The target is holo-[acyl-carrier-protein] synthase: MSILGHGIDLVDVERIEDMLDRHGARFLDRCFTVREQAYCESGGVQRAQRYAARFAAKEAVFKAIGTGLGEGMTWTQIEVVRADSGQPMIELRDEVAREATQIGISSWLVSLTHLSSHACASVIGIA

The starting design is a 78-residue minibinder: ELTDDEKEDRAFDAYLVAYIFGGDVALDEYEDEDARYVELEYDGYRYLVAFLKGSGYFAVYQYDEDEDEWERVHYDYR

The two are predicted to dock like this:
Amino acid sequence: MSILGHGIDLVDVERIEDMLDRHGARFLDRCFTVREQAYCESGGVQRAQRYAARFAAKEAVFKAIGTGLGEGMTWTQIEVVRADSGQPMIELRDEVAREATQIGISSWLVSLTHLSSHACASVIGIA
Amino acid sequence: ELTDDEKEDRAFDAYLVAYIFGGDVALDEYEDEDARYVELEYDGYRYLVAFLKGSGYFAVYQYDEDEDEWERVHYDYR
């Protein structure tokens, strides 16, 4: 087992709230899958924190891969899903998945956490 | 060549990244009496995002290497 990349990101929840308030569906549909939106919208008072954590996870993946949003890549090609246990997991698609495979990454570890003010995500790509 | 819709989406992406992450992703960041500016590279293009003071508007410029100039590709209310 080899660690091939590590990414961490911290997101100000207030900035996510601003995007939600000002841009609504445009922000949501650009950045989050339908499944991610369903989970985050069920969060009640933690709605914005759930979105912030997922956005942080996507940026953390780009940091771990070292490419940023490259040609043909979109935010929704990185999806935070929940295992049956409730544990967060990373699913990649399309161009982001291809880049991760080229680097040799075959699986991901992810951890999410948040306070009222900030959300954080840490990801590790492993062979 | 990007379509008008693709340019709009990428401009929105550049704004998102500049607003949410700020200096963590910036190639340069500066401020004058009119705006705070974040320059970044995204998806192979250079962008300049201006957060206008007083109005709540933002402008996104994409650098046109062929014309050696900035083109405003988006202007909207924050």

The site on the target has a hydrophobic core, including I16, M19, F27, F55 and W75. Around it lie basic R15, R22, R26, R30 and K63, acidic D9, D18 and E59, and a loop carrying L69. The binder lays its first helix across this surface and meets the loop with residues 42 and 43.

All structures and outcomes here are computed predictions, not measurements. Each design makes substitutions in the best binder so far, the incumbent.

## Design 1: F21N + D43A

In the binder's first helix, F21 rests against target V11, F55 and E59. Binder loop residue D43 hydrogen-bonds to the backbone of target L69 and E71. Should F21N + D43A be considered a gain-of-binding variant?

Result: Yes, it is predicted to gain binding, and it becomes the incumbent. N21 hydrogen-bonds to target D9 and still touches E59, while A43 only grazes the target loop. Binder I20 now reaches target V11, and binder D24 forms a salt bridge with target K63. A small polar residue may suit the acidic neighbors of position 21, though either substitution could be responsible.

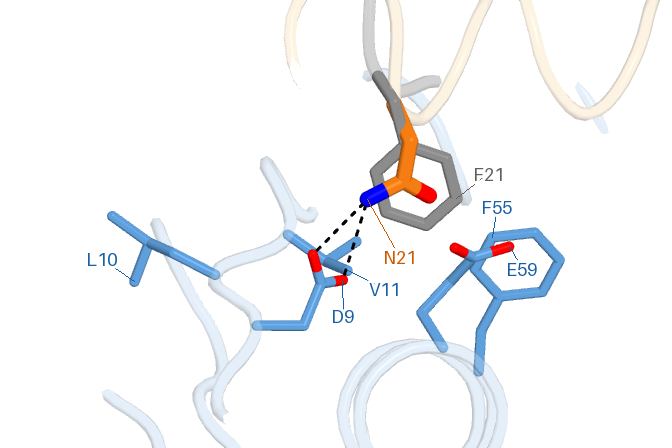
F21N beside target D9, V11, F55 and E59, with the old side chain gray, the new one orange and target residues blue. The close-ups each come from a single predicted structure, whose polar contacts are dashed; the text goes by what most predictions agree on, which may be fewer bonds.

## Design 2: E8R + F12D

On the same helix, E8 brushes target R26, and F12 lies against target H23 and R26. Is E8R + F12D a downgrade from the incumbent?

Result: Yes, a predicted downgrade. The binder cannot be placed reliably, so there are no new contacts to read. Losing the aromatic ring may cost packing, and the new arginine could repel target R26.

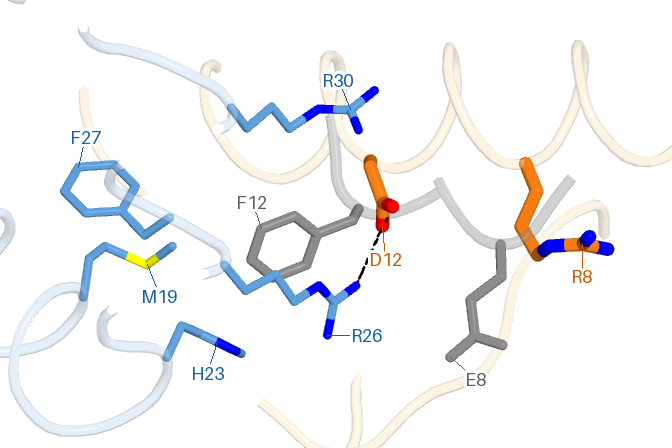
E8R + F12D with target M19, H23, R26, F27 and R30.

## Design 3: L16V + V25F

Binder helix residue L16 touches target M19 and F27, while V25, in a binder loop, has no lasting contact. Is L16V + V25F harmful or helpful to the complex?

Result: Helpful in the prediction, and both substitutions are carried forward. V16 keeps its partners and adds target F55, and F25 settles against target E59, F62 and K63. Binder F12 gains target R30, and binder R36 no longer sits near the like charge of target R15. The smaller valine may seat the helix better, or the new ring may add useful surface.

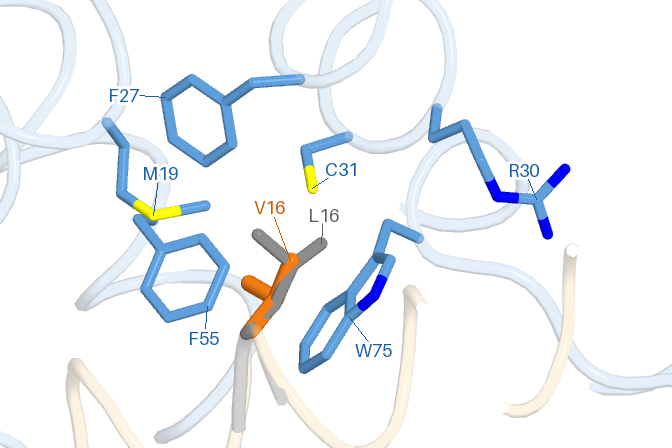
L16V among target M19, F27, F55 and W75.

## Design 4: D9P + V16Y

The binder's D9 forms salt bridges from the helix to target R26 and R30, and V16 nestles among target M19, F27 and F55. Does D9P + V16Y gain binding?

Result: No, it is predicted to lose binding. P9 scarcely reaches target R30. Y16 trades target F55 for R30 and C31, and binder F12 loses much of its packing. Proline removes a complementary charge and may disturb the helix, while tyrosine may be too large here.

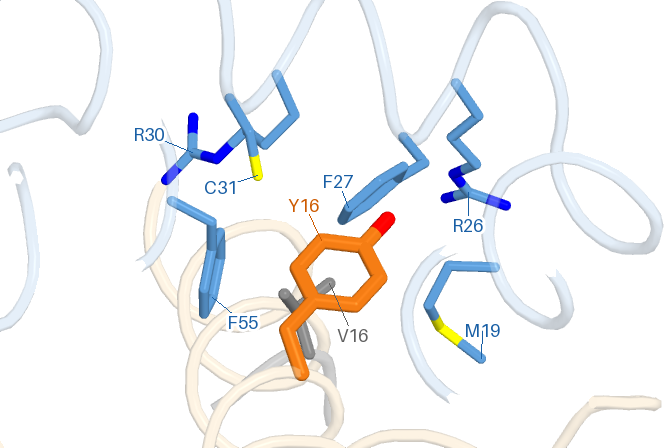
V16Y among target M19, F27, R30, C31 and F55.

## Design 5: D24Y + Y42Q

Binder loop residue D24 pairs with target K63, and Y42, on the binder's second strand, leans on target L69. Should we count D24Y + Y42Q as a downgrade?

Result: Yes, a large predicted downgrade, with no trustworthy arrangement of the complex. A complementary charge and a hydrophobic contact are removed together, and either might explain it.

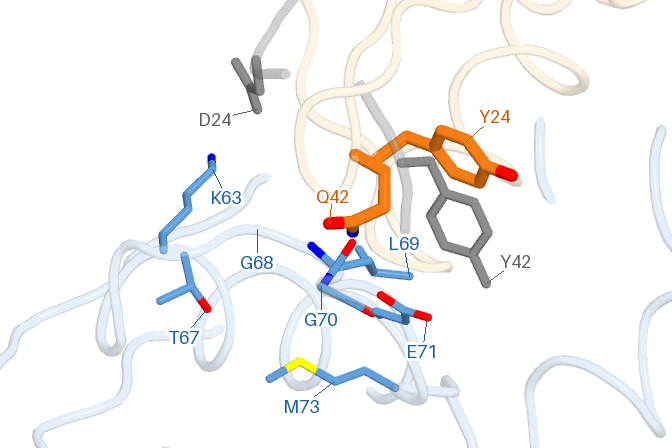
D24Y + Y42Q laid onto the earlier design's pose, near target K63, L69 and M73.

## Design 6: F12A + Y19F

Binder F12 now spans target H23, R26, F27 and R30. Further along the helix, Y19 contacts target R15, D18 and M19, with a hydrogen bond to D18 and a backbone one to R15. Does F12A + Y19F harm or help the complex?

Result: It does great harm to predicted binding. A12 retains only target R30. F19 keeps its packing and adds target R22, but loses its hydrogen bonds, and binder D9 loses its bridge to target R26. Both the missing ring and the missing hydroxyl are plausible causes.

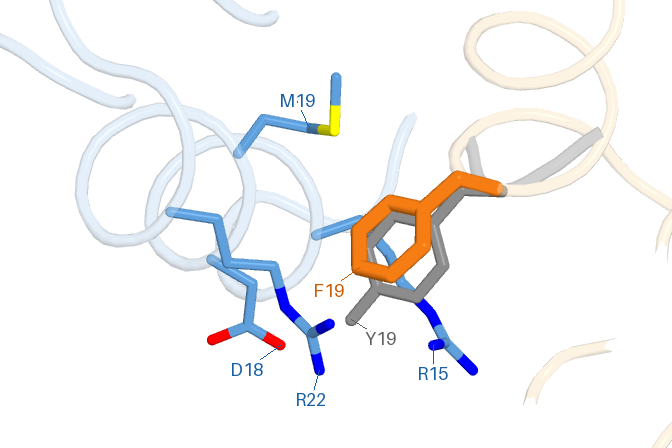
Y19F beside target R15, D18, M19 and R22.

## Design 7: F12S + Y19R

The incumbent's F12 and Y19 cover the target from R15 to R30 with their rings. Is F12S + Y19R a gain-of-binding variant?

Result: No, predicted binding falls sharply, and the binder's position becomes uncertain. Serine presumably cannot replace the ring's packing, and arginine would bring positive charge near target R15, even with D18 available as a partner.

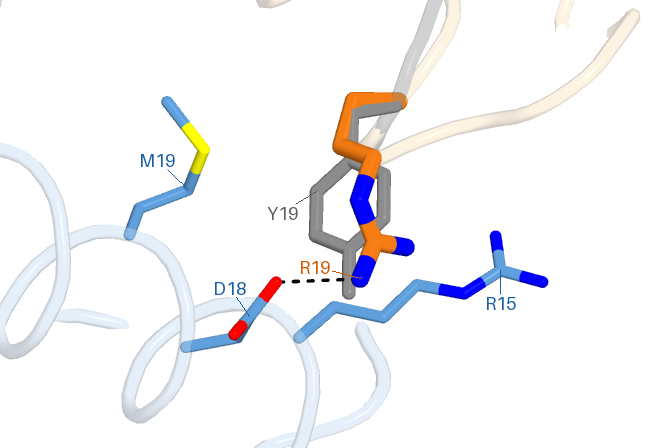
Y19R with target R15, D18 and M19.

## Design 8: E8W + Y19N

Binder E8 only skims target R26, whereas Y19 engages target R15, D18 and M19. Is E8W + Y19N a step down from the incumbent?

Result: Yes, a step down in computed binding. W8 still only skims target R26, and N19 keeps just target M19. Binder R10 gains hydrogen bonds to the target loop, but binder F25 loses target F62. Asparagine is probably too short to do the tyrosine's work.

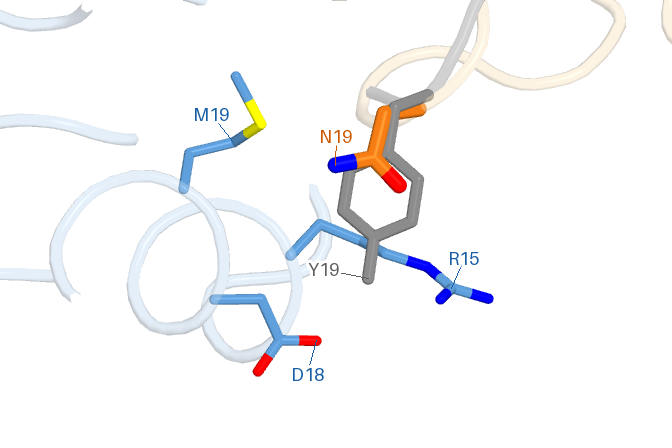
Y19N beside target R15, D18 and M19.

## Design 9: V16L + N21L

Binder V16 touches target M19, F27 and F55, while N21 bonds to target D9 and touches E59. Is V16L + N21L harmful or helpful?

Result: Harmful, by prediction. L16 loses target F55. L21 touches target F55 and E59 but cannot make the hydrogen bond. This partly reverses both earlier improvements, suggesting that leucine fits poorly in at least one of these places.

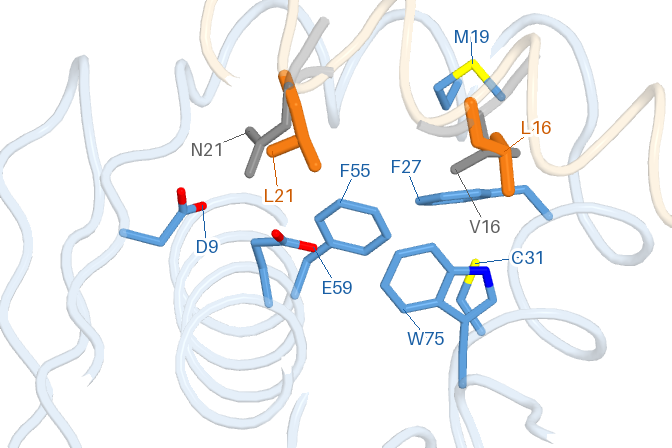
V16L + N21L among target D9, M19, F27, F55 and E59.

## Design 10: Y15W + A43L

Binder helix residue Y15 lies on target M19 and H23 and hydrogen-bonds to the histidine. A43 now pairs backbone to backbone with target L69. Should Y15W + A43L be expected to gain binding?

Result: No, it is predicted to lose a great deal. W15 keeps the packing without the hydrogen bond, and L43 loses the backbone pairing, merely brushing the target loop. Extra bulk may spoil hydrogen-bond geometry at either site.

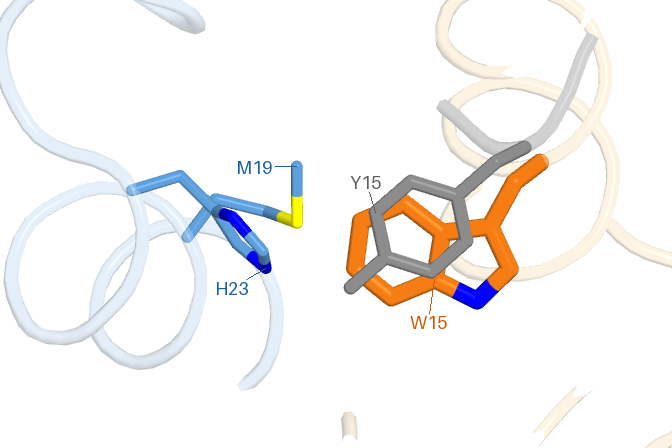
Y15W against target M19 and H23.

## Design 11: R10N + A43N

Binder helix residue R10 has no persistent partner, and A43 holds the backbone of target L69. Would R10N + A43N be a downgrade?

Result: No, essentially a lateral move in the prediction, so the incumbent stays. N10 makes no steady contact. N43 keeps the backbone pairing and adds a bond to the backbone of target G72. Such a bond may earn little because it replaces one with water.

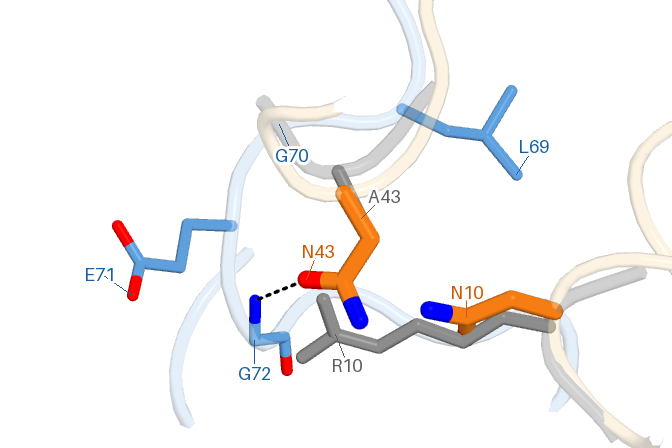
R10N + A43N with target L69, G70, E71 and G72.

## Design 12: D9E + V17I

Binder D9 bridges target R26 and R30, and V17, on the same helix, touches target W75. Does D9E + V17I hurt or help?

Result: Neither; modelled binding is roughly unchanged. E9 bridges only target R30, and I17 still meets target W75. Preserving charge at one position and hydrophobicity at the other seems sufficient.

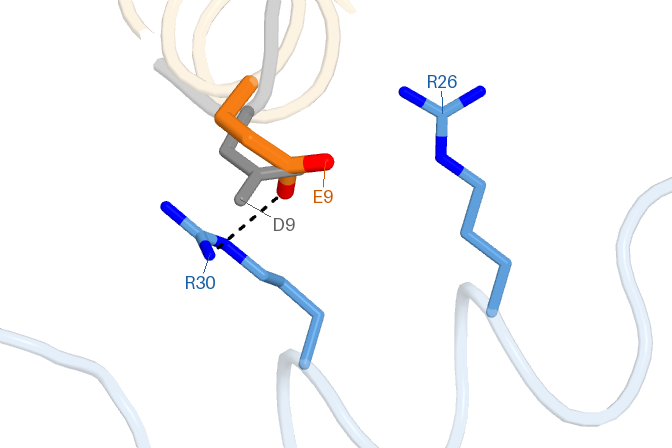
D9E near target R26 and R30.

## Design 13: D5E + A43G

D5, early in the binder helix, has no regular target contact, while A43 bonds to target L69. Does D5E + A43G count as a gain of binding?

Result: No, the predicted effect is neutral. E5 remains unengaged and G43 retains the bond. That bond belongs to the main chain, which probably explains why the methyl group is dispensable.

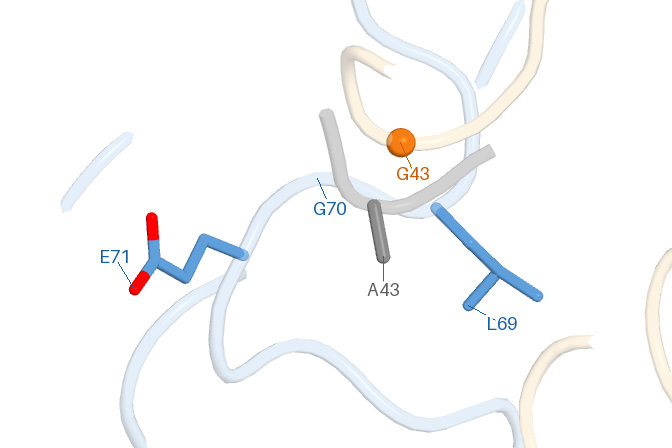
A43G beside target L69, G70 and E71.

## Design 14: E8R + V17A

Binder E8 lies at the fringe of target R26, and V17 rests on target W75. Should E8R + V17A be considered a downgrade?

Result: No, it is predicted to be about level. R8 puts like charge near target R26 and A17 hardly reaches target W75. New contacts, including a hydrogen bond from binder H74 to target R26, may compensate. Since E8R is tolerated here, F12D becomes the likelier cause of the loss in design 2.

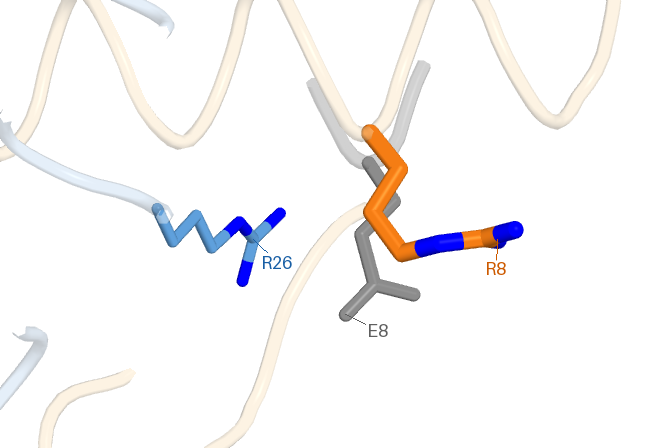
E8R next to target R26.

## Design 15: D66G + W70F

Neither D66, in a binder loop, nor W70, on its fifth strand, keeps contact with the target. Is D66G + W70F harmful or helpful to the complex?

Result: Neither; the prediction is roughly neutral. The new residues also stay off the interface, which presumably leaves it undisturbed.

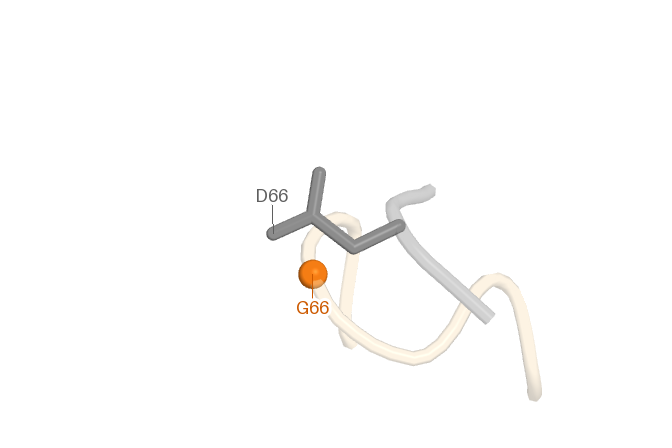
D66G, with no target residue close enough to draw.

## Design 16: F25V + G56D

Binder F25 lies against target E59, F62 and K63, and G56, on the binder's fourth strand, grazes target R22. Is F25V + G56D a gain-of-binding variant?

Result: No, computed binding is about the same. V25 only brushes target E59, and D56 finds no stable partner. The contacts do not explain why losing the ring costs so little, but this hints that L16V mattered more in design 3.

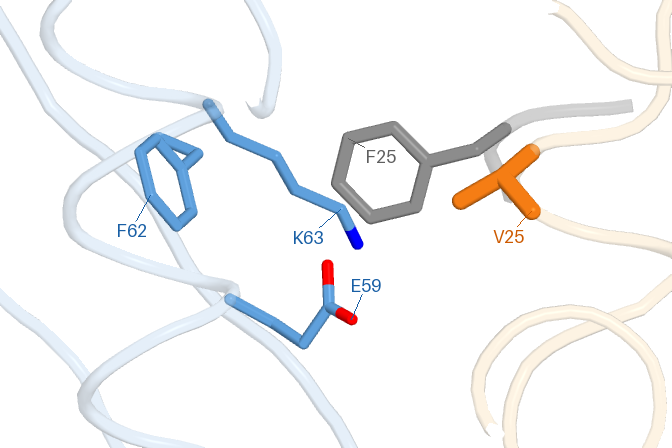
F25V beside target E59, F62 and K63.

## Design 17: N21L + A43D

Binder N21 bonds to target D9 and touches E59, and A43 pairs with target L69. Does N21L + A43D fall below the incumbent?

Result: Yes, it is a predicted downgrade. L21 again exchanges its hydrogen bond for contact with target F55, and binder I20 loses target V11. D43 keeps the backbone pairing and also bonds to target G72. Together with designs 1 and 9, this suggests that bulky hydrophobic residues suit position 21 poorly, although D43 may contribute.

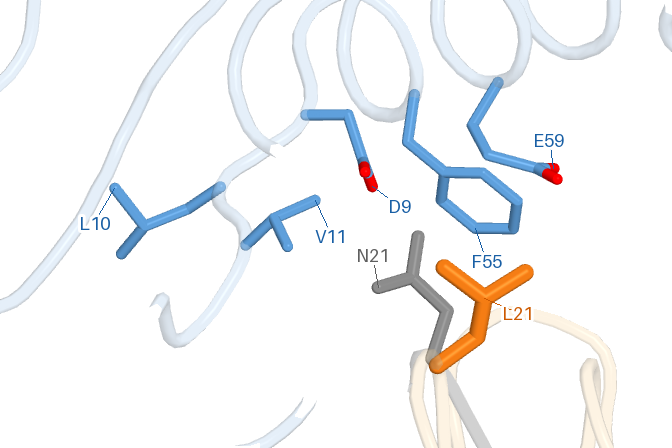
N21L among target D9, V11, F55 and E59.

## Design 18: E8W + N21A

Binder E8 makes glancing contact with target R26, and N21 engages target D9 and E59. Will E8W + N21A harm or help?

Result: Neither, according to the prediction. W8 rests on target R26 and makes a backbone hydrogen bond with it, while A21 loses the bond to target D9. Avoiding bulk at position 21 may matter more than that bond, unless W8 is masking a loss.

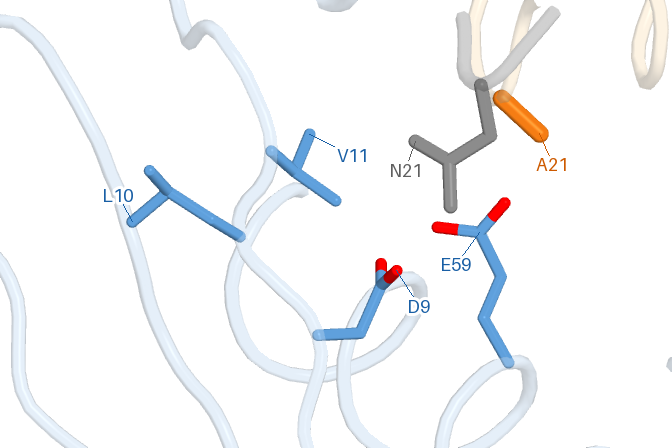
N21A near target D9, L10, V11 and E59.

## Design 19: A26V + Y42L

Binder loop residue A26 has no sustained target contact, and Y42 leans on target L69. Should A26V + Y42L be considered a gain-of-binding variant?

Result: Yes, the predicted gain is large, and it becomes the incumbent. V26 stays off the target and L42 still meets target L69. Binder D13 now touches target L69 and hydrogen-bonds to target W75, and binder R10 bonds to the backbone of target M73, although binder V16, I20 and N21 give up some packing. Leucine may let the target loop approach the helix while keeping the hydrophobic character that glutamine lacks. An indirect effect of V26 cannot be excluded.

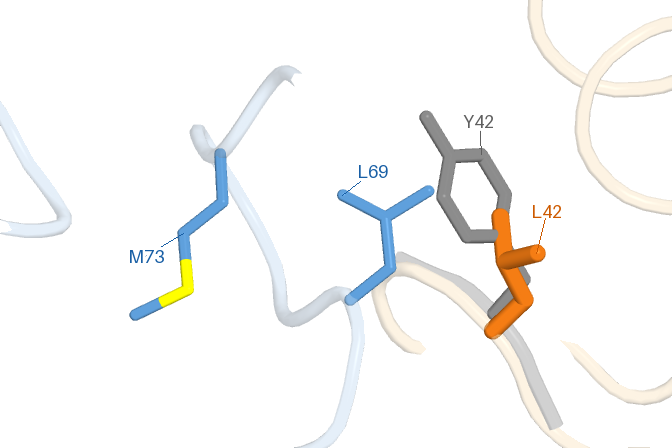
Y42L beside target L69 and M73.

## What this target wants

The best design overall carries L16V + F21N + V25F + A26V + Y42L + D43A and is predicted to bind far better than the start, with a confidently modelled interface: ELTDDEKEDRAFDAYVVAYINGGDFVLDEYEDEDARYVELELAGYRYLVAFLKGSGYFAVYQYDEDEDEWERVHYDYR

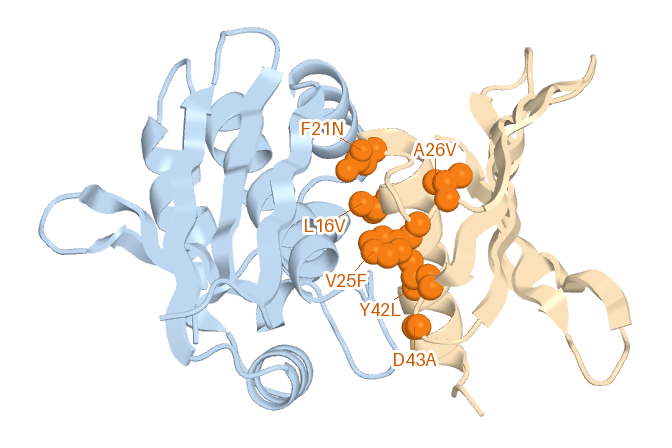
The final complex, with the target pale blue, the binder pale orange and side chains that differ from the start as orange spheres.

Because substitutions come in pairs, the preferences at single positions are inferences. The predictions favor a binder helix with F12 spread over target M19, H23, R26, F27 and R30, and with tyrosines at 15 and 19 that both pack and hydrogen-bond, to target H23 and D18 respectively. Every design that replaces one of these rings fares worse. Compact V16 and hydrophobic I20 cover target F27 and F55, and acidic binder residues meet the basic rim, with 9 and 13 facing target R30 and 24 facing target K63.

Near target D9 and E59, the predictions favor a small residue at binder position 21, such as asparagine or alanine. At target L69, they favor leucine at binder position 42, tested together with V26, and a residue at 43 that preserves backbone pairing, such as alanine, glycine or asparagine. Binder positions 5, 8, 10, 17, 25, 56, 66 and 70 appear more forgiving.

They disfavor proline at binder position 9, larger side chains at 16, bulky hydrophobic residues at 21 or 43, and giving up the charge at 24 together with the hydrophobic contact at 42.